# Substitutions in a minibinder against a Sphingomonas nucleotide-binding protein

The target was a nucleotide-binding protein from Sphingomonas.

Target sequence: MPTFVVDANVMVSAMLGRSLPLLLDIALESVLLTPMPMIFEAKHAIAQRRGADAAARVDGLLELIAPVQPFAFVHCEAEARARLEAGGQSDWPVLATALAFDAEIWSRDVDFFGIGVAVWTTRNISRAIPVRTNRNHGATDG

Starting binder sequence: MIKTLTKEEIKELVELPEFQKGKKKSDALSLSYKFLEKAVKDDDKTQIIMSEKLYEEIKKLIEKKR

In silico complex, binder last:
Amino acid sequence: MPTFVVDANVMVSAMLGRSLPLLLDIALESVLLTPMPMIFEAKHAIAQRRGADAAARVDGLLELIAPVQPFAFVHCEAEARARLEAGGQSDWPVLATALAFDAEIWSRDVDFFGIGVAVWTTRNISRAIPVRTNRNHGATDG
Amino acid sequence: MIKTLTKEEIKELVELPEFQKGKKKSDALSLSYKFLEKAVKDDDKTQIIMSEKLYEEIKKLIEKKR
Repeated sequence: MPTFVVDANVMVSAMLGRSLPLLLDIALESVLLTPMPMIFEAKHAIAQRRGADAAARVDGLLELIAPVQPFAFVHCEAEARARLEAGGQSDWPVLATALAFDAEIWSRDVDFFGIGVAVWTTRNISRAIPVRTNRNHGATDG
Repeated sequence: MIKTLTKEEIKELVELPEFQKGKKKSDALSLSYKFLEKAVKDDDKTQIIMSEKLYEEIKKLIEKKR
């Protein structure tokens, strides 16, 4: 099964937009991780738009997306920062987690040129996973 | 590829003298060891996730010291 590191904007979109069904579908066929800082970022963004009760519901996504604590990715911080441009340094926990777990990244709008890790948007993430009928059609290996 | 550790497994690891020596190194892993020790003190955590690669590096530092 493929492993994806989920950015904060994907969690925000699942809670505030229409992408929760897609997240559920992807979670059935993949391992989803997110670094703890991205959870706090998502909760902060949701609280600003819909208040604290809505932000607390992000915890429901953690049944689908495993939170990753700093000890599991911080050893990749220097490498992640070296690959990111100055304007993208806030993304280092996502990239460091991807490097630490040999995972790919799921993000809506982050520009990750030249980082050496595959990045999927919400529009194309389904291409990165096997079809629901298992591997009967020679689905993506991950 | 992904290793899930119970709080008890992590507690066993961080109490070893070899782990404490690893915390004092100046390499990239020493910071991870410090955060792992902090995670053990967290009362609410029952599972902690790490890469299998990181787990094997931690185990190398703990190796047969008997």

All structures and effects on binding were predicted computationally, and none was measured.

## 1. I48F/M50Y

Binder residues I48 and M50, on the second strand, both rested against target F71. Making them aromatic was expected to weaken the complex, so the starting design remained the parent. The candidate could not be placed reliably on the target; two added rings may have crowded F71.

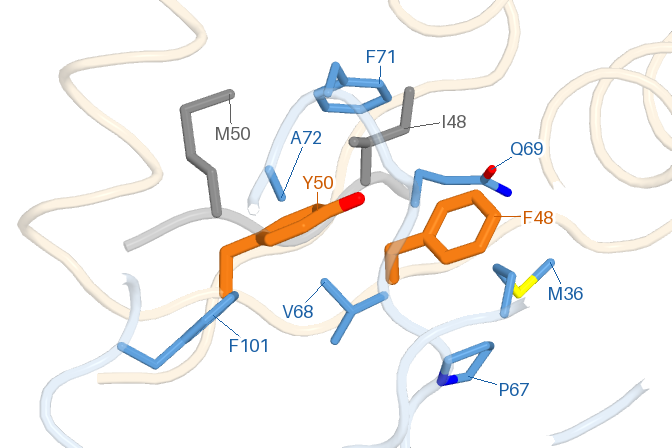
I48F/M50Y near target Q69, F71 and F101, with old side chains gray, new ones orange and target residues blue. Each close-up shows one of several predicted models, with close polar atoms joined by dashes; the text follows the consensus of the predictions, so the two can differ.

## 2. L31M/S32F

In the binder's third helix, L31 had no stable contact, while S32 touched target F71 and hydrogen-bonded to its backbone. All told, the candidate was predicted to bind more weakly than the parent. Its position was uncertain, but phenylalanine lacks the hydroxyl that probably made that bond.

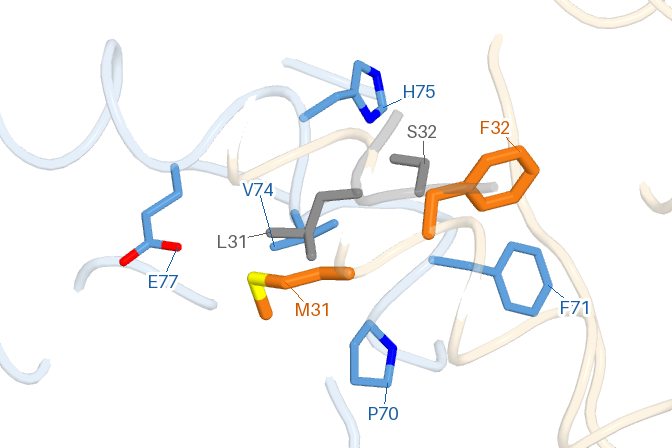
L31M/S32F overlaid on the parent's pose, near target P70, F71 and H75.

## 3. F35Y/S51T

F35, in the third helix, made no lasting contact; S51, on the second strand, hydrogen-bonded to the backbone of target A100 and touched target F101. After substitution, predicted binding was looser. No clear arrangement emerged, and threonine's extra methyl may have fitted poorly beside the target backbone.

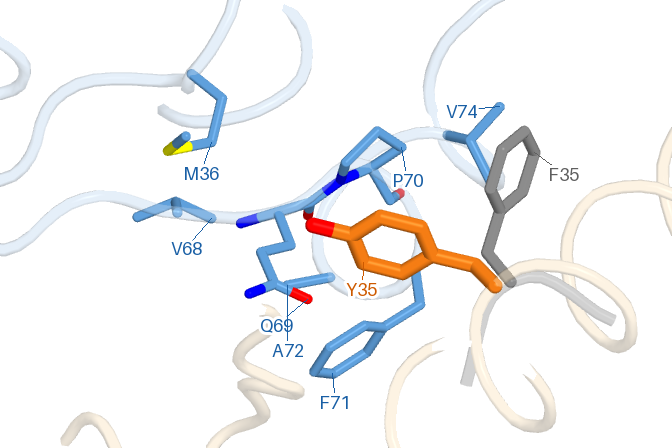
F35Y overlaid on the parent's pose, near target P70, F71 and V74.

## 4. V14F/A28D/S32H/E57F

Of these four helical binder positions, only S32 engaged the target, at F71. The set underperformed the parent in predicted binding. With no dependable model of the complex, disruption of the serine's hydrogen bond could not be separated from effects on the binder's fold.

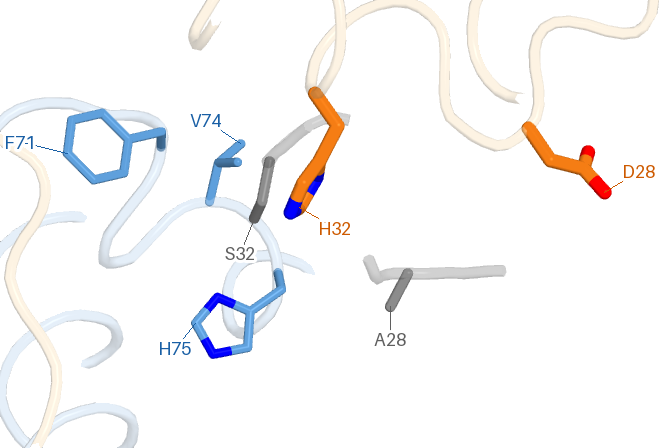
A28D/S32H overlaid on the parent's pose, near target F71, V74 and H75.

## 5. L36Y/K45H/S51T/K53G

L36, in the third helix, lay against target F71, and S51 met target A100 and F101; K45 and K53 had no steady partners. These substitutions were expected to weaken the complex. Its geometry was unresolved, though tyrosine might have crowded F71, or glycine loosened the fourth helix.

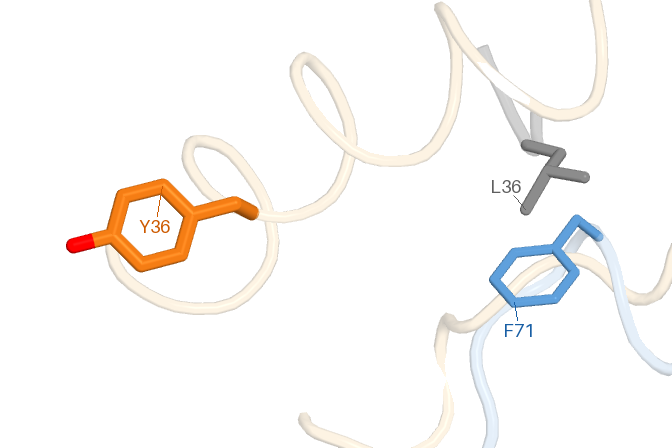
L36Y overlaid on the parent's pose, beside target F71.

## 6. M1K/A28K/S32A/K45E

Binder M1 grazed target F101 and D102, S32 bonded to target F71, and A28 and K45 lacked stable contacts. Overall, the candidate was computed to bind more weakly. Its new contacts were unclear, and loss of the serine hydroxyl was one plausible cause.

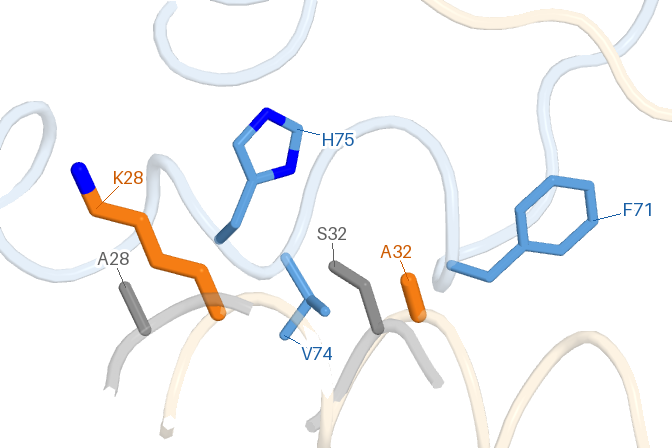
A28K/S32A overlaid on the parent's pose, near target F71, V74 and H75.

## 7. L31E/S32N

This candidate replaced the unengaged L31 and its neighbour S32, a partner of target F71. Afterwards, the binder was predicted to hold more loosely. No convincing placement was found; asparagine can form hydrogen bonds, but perhaps not with serine's short reach.

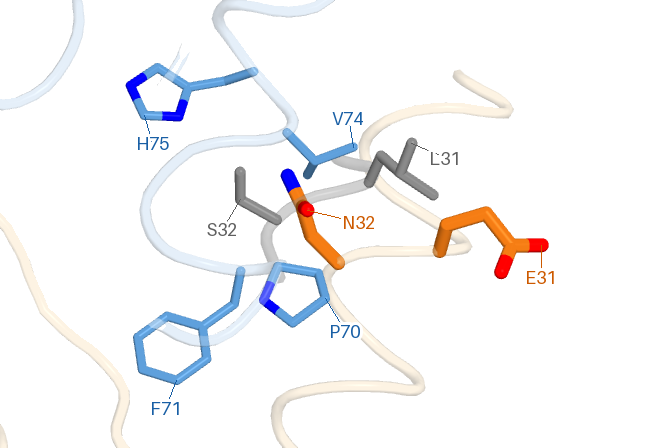
L31E/S32N overlaid on the parent's pose, near target P70, F71 and H75.

## 8. S32A/I49M/S51G

S32 and S51 bonded to the target backbone at F71 and A100, respectively, while strand residue I49 leaned on target F101. The set fell below the parent in predicted binding. It had no well-defined orientation, possibly because both hydroxyl anchors disappeared together.

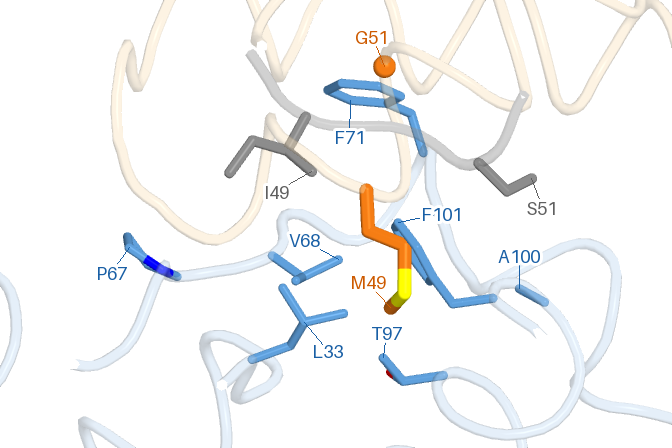
I49M/S51G overlaid on the parent's pose, near target L33, A100 and F101.

## 9. L31S/L54A

L54, in the fourth helix, touched target A72 and H75, whereas L31 had no regular partner. Shrinking both leucines was expected to weaken the complex. The resulting interface was uncertain, but alanine probably covered less of that target patch.

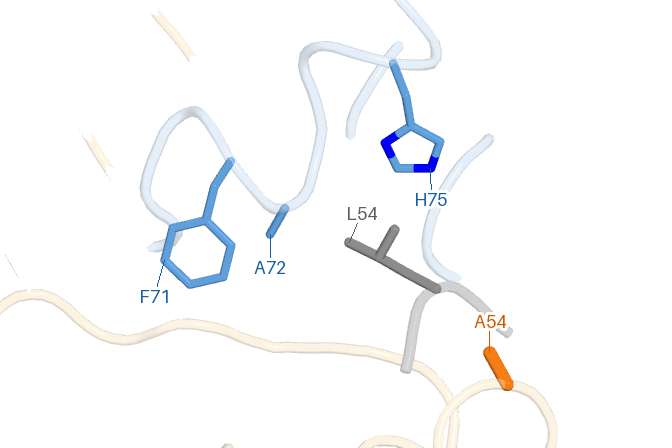
L54A overlaid on the parent's pose, near target F71, A72 and H75.

## 10. F35V/S51W

F35 had no persistent contact, while S51 sat against target A100 and F101. On balance, the candidate was modelled as binding more weakly. It could not be positioned with confidence; tryptophan may have been too large for a site so near the target backbone.

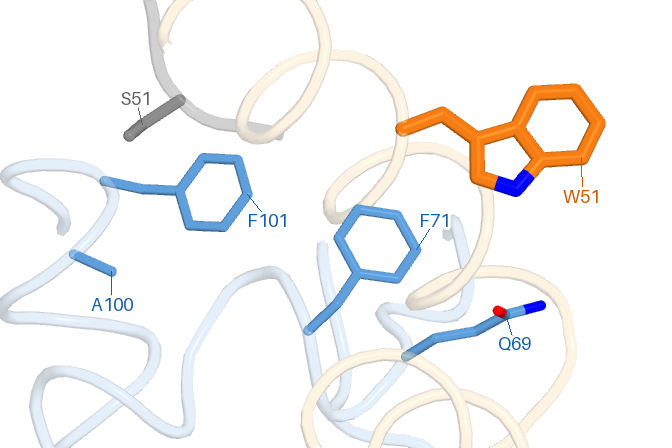
S51W overlaid on the parent's pose, near target F71, A100 and F101.

## 11. S32N/Q47Y

S32, bonded to target F71, was changed together with the unengaged loop residue Q47. Predicted binding loosened after this change. No trustworthy contacts emerged, but a second loss with asparagine suggested that polarity alone was insufficient at binder position 32.

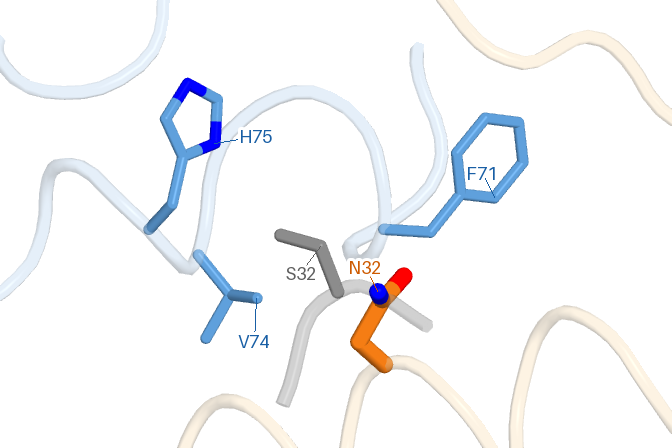
S32N overlaid on the parent's pose, near target F71, V74 and H75.

## 12. M1E/M50L

Binder M1 brushed target F101 and D102, and M50 pressed against target F71. The pair trailed the parent in predicted binding. Although the arrangement was unresolved, glutamate might have repelled D102, or branched leucine fitted F71 less well than flexible methionine.

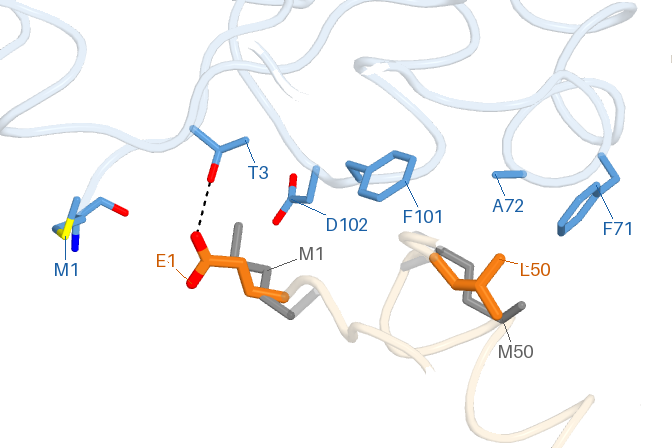
M1E/M50L near target F71, F101 and D102.

## 13. I2M/S32K

I2, on the first strand, covered target V31, L33 and F101, while S32 bonded to target F71. Their replacement was expected to weaken the complex, leaving the starting design as parent. No secure placement resulted; both longer side chains may have disturbed close-fitting sites.

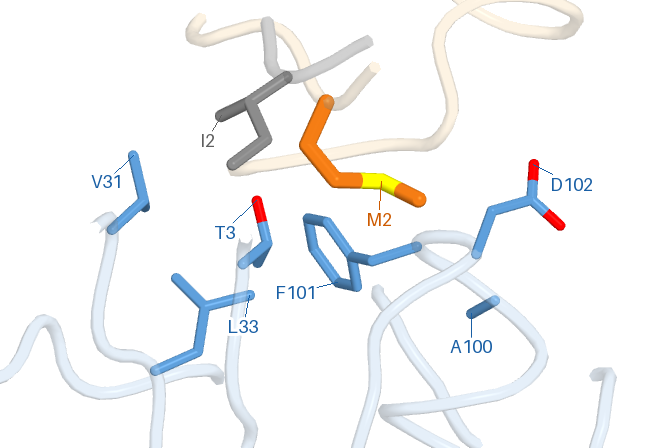
I2M overlaid on the parent's pose, near target V31, L33 and F101.

## 14. K11L/A28P/F35E/I48F

Helical residues K11, A28 and F35 had no stable target contacts, and I48 touched target F71. All told, this candidate was predicted to bind more strongly, and it became the parent.

The binder shifted: E35 lay against target M36 and F40, and F48 reached target Q69 as well as F71, while L11 and P28 remained unengaged. Binder L5 and I10 gained target F71, and L29 gained target W92, whereas I2 lost target V31 and S32 left F71. Phenylalanine's broader surface may have helped, but no substitution was isolated. Since I48F also appeared in candidate 1, its effect probably depended on, or was outweighed by, the accompanying changes.

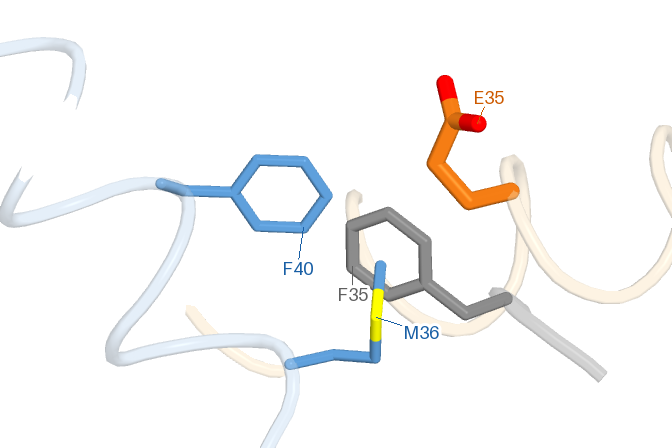
F35E beside target M36 and F40, with the old binder overlaid on the new pose.

## 15. L29F/S32M

In the new parent's third helix, L29 touched target P70 and W92, and S32 also met P70. After both were enlarged, predicted binding was far looser. The candidate had no reliable orientation, perhaps because the extra bulk could not fit around P70.

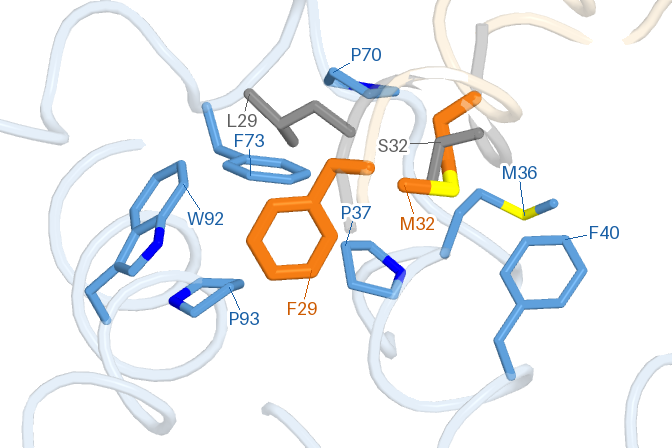
L29F/S32M near target P70, F73 and W92.

## 16. P28A/S32A/Y33L

Within the same helix, S32 and Y33 rested on target P70, while P28 had no steady partner. This set fell far short of the parent in predicted binding. Its contacts could not be established; smaller side chains may have uncovered P70, or removing proline altered the helix.

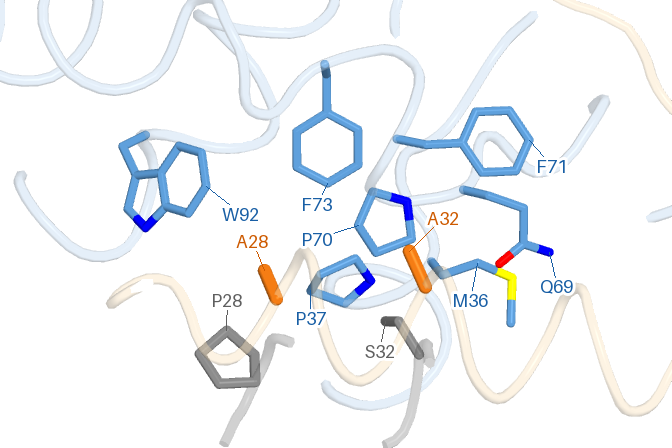
P28A/S32A overlaid on the parent's pose, near target P70, F71 and W92.

## 17. L13M/L31M/L36F/L54V

All four helical leucines touched the target: L13 at F71, L31 at F40, L36 at Q69 and F71, and L54 at A72 and H75. Replacing them was expected to weaken the complex, and the parent was kept. The geometry was uncertain, but as all replacements were hydrophobic, shape probably mattered.

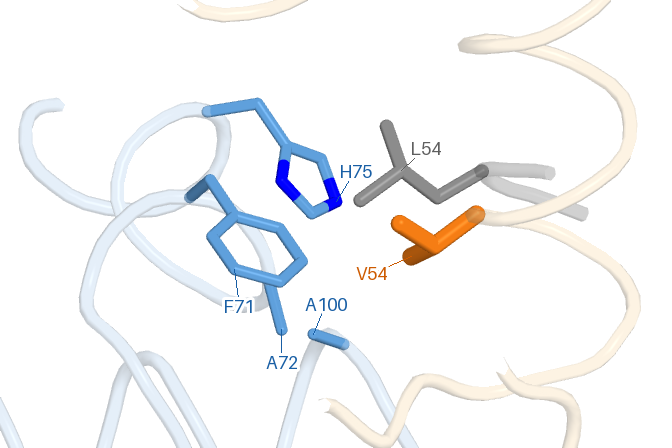
L54V near target F71, A72 and H75.

## 18. M1K/S32L

Binder M1, at the chain's start, had no stable contact in this parent, and S32 touched target P70. Overall, the candidate was predicted to bind more strongly and became the parent.

The binder moved again. K1 formed a salt bridge with target D102, and L32 settled against target F71. Binder P28 gained target V74 and H75, and L31 gained target P70, while L5, I10 and L13 left F71. Charge pairing and hydrophobic packing may both have contributed, although M1K had not been enough to rescue candidate 6.

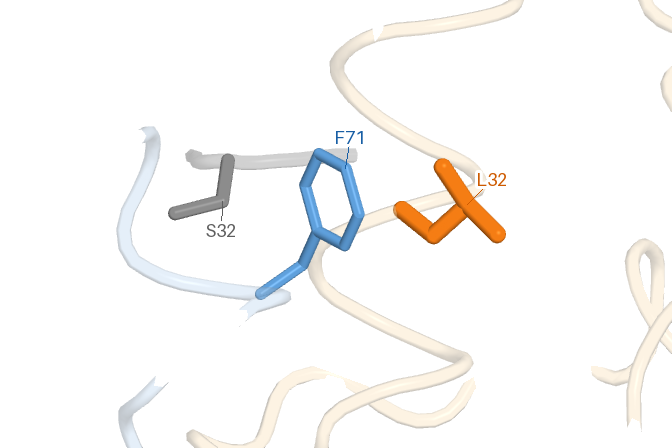
S32L beside target F71, with the old binder overlaid on the new pose.

## 19. L13I/L16D/L32S

L13, in the first helix, and loop residue L16 had no steady contacts, while L32 lay against target F71. After these substitutions, the binder was predicted to bind far more tightly, and all three were kept.

The restored S32 touched target F71 and H75, hydrogen-bonded to both backbones, and made a further hydrogen bond to H75. Binder L29 gained target H75, and E35 gained target P70 and F71; P28 lost target V74, and L31 lost P70 and F71. Serine's small polar side chain plausibly suited this arrangement better than leucine. I13 and D16 remained unengaged but could have acted through the fold.

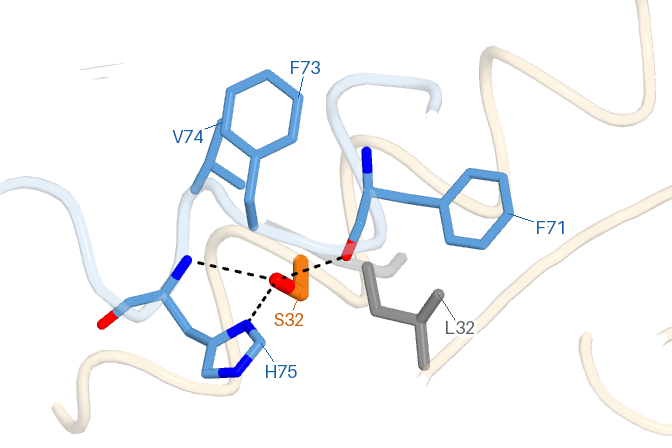
L32S near target F71, V74 and H75, with the old binder overlaid on the new pose.

## The resulting design and the target's preferences

Candidate 19 was the best design, with a confidently modelled interface and far better predicted binding than the start. It carried M1K/K11L/L13I/L16D/A28P/F35E/I48F.

Final binder sequence: KIKTLTKEEILEIVEDPEFQKGKKKSDPLSLSYKELEKAVKDDDKTQFIMSEKLYEEIKKLIEKKR

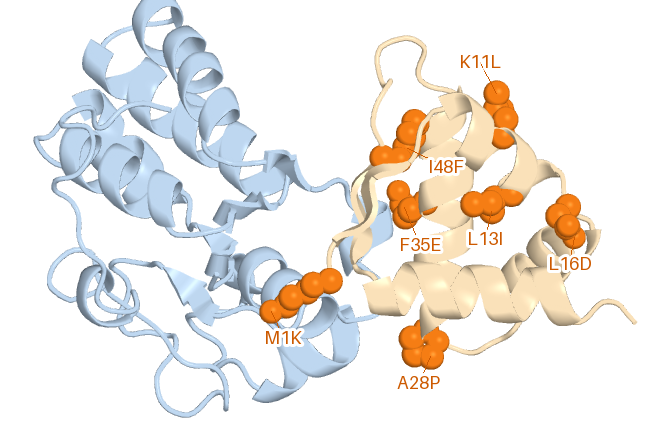
The whole final complex, with the target pale blue, the binder pale orange and side chains differing from the start as orange spheres.

The predictions favored a hydrophobic enclosure for target F71, built from binder L36, A39, F48 and M50, with E35 lying across target P70, F71 and V74. They also favored aliphatic side chains at two other patches: binder I2 and I49 on target F101, with I2 reaching target L33, and binder P28, L29 and L54 around target H75.

Among polar residues, the predictions favored small hydroxyl side chains at binder positions 32 and 51, where serines bonded to the target backbone. Lysines suited the region around target D102. In the final model, binder K1 bonded to its backbone, while K53 supplied the salt bridge and bonded to the backbone of target L99.

Sets that replaced binder I2, L36, M50, S51 or L54 were always disfavored, making those changes the ones to avoid. So were all sets replacing S32 except M1K/S32L, which was itself surpassed when serine returned. Because every candidate combined substitutions and the binder shifted twice, these preferences were inferences about combinations, and the contribution of any single residue remained uncertain.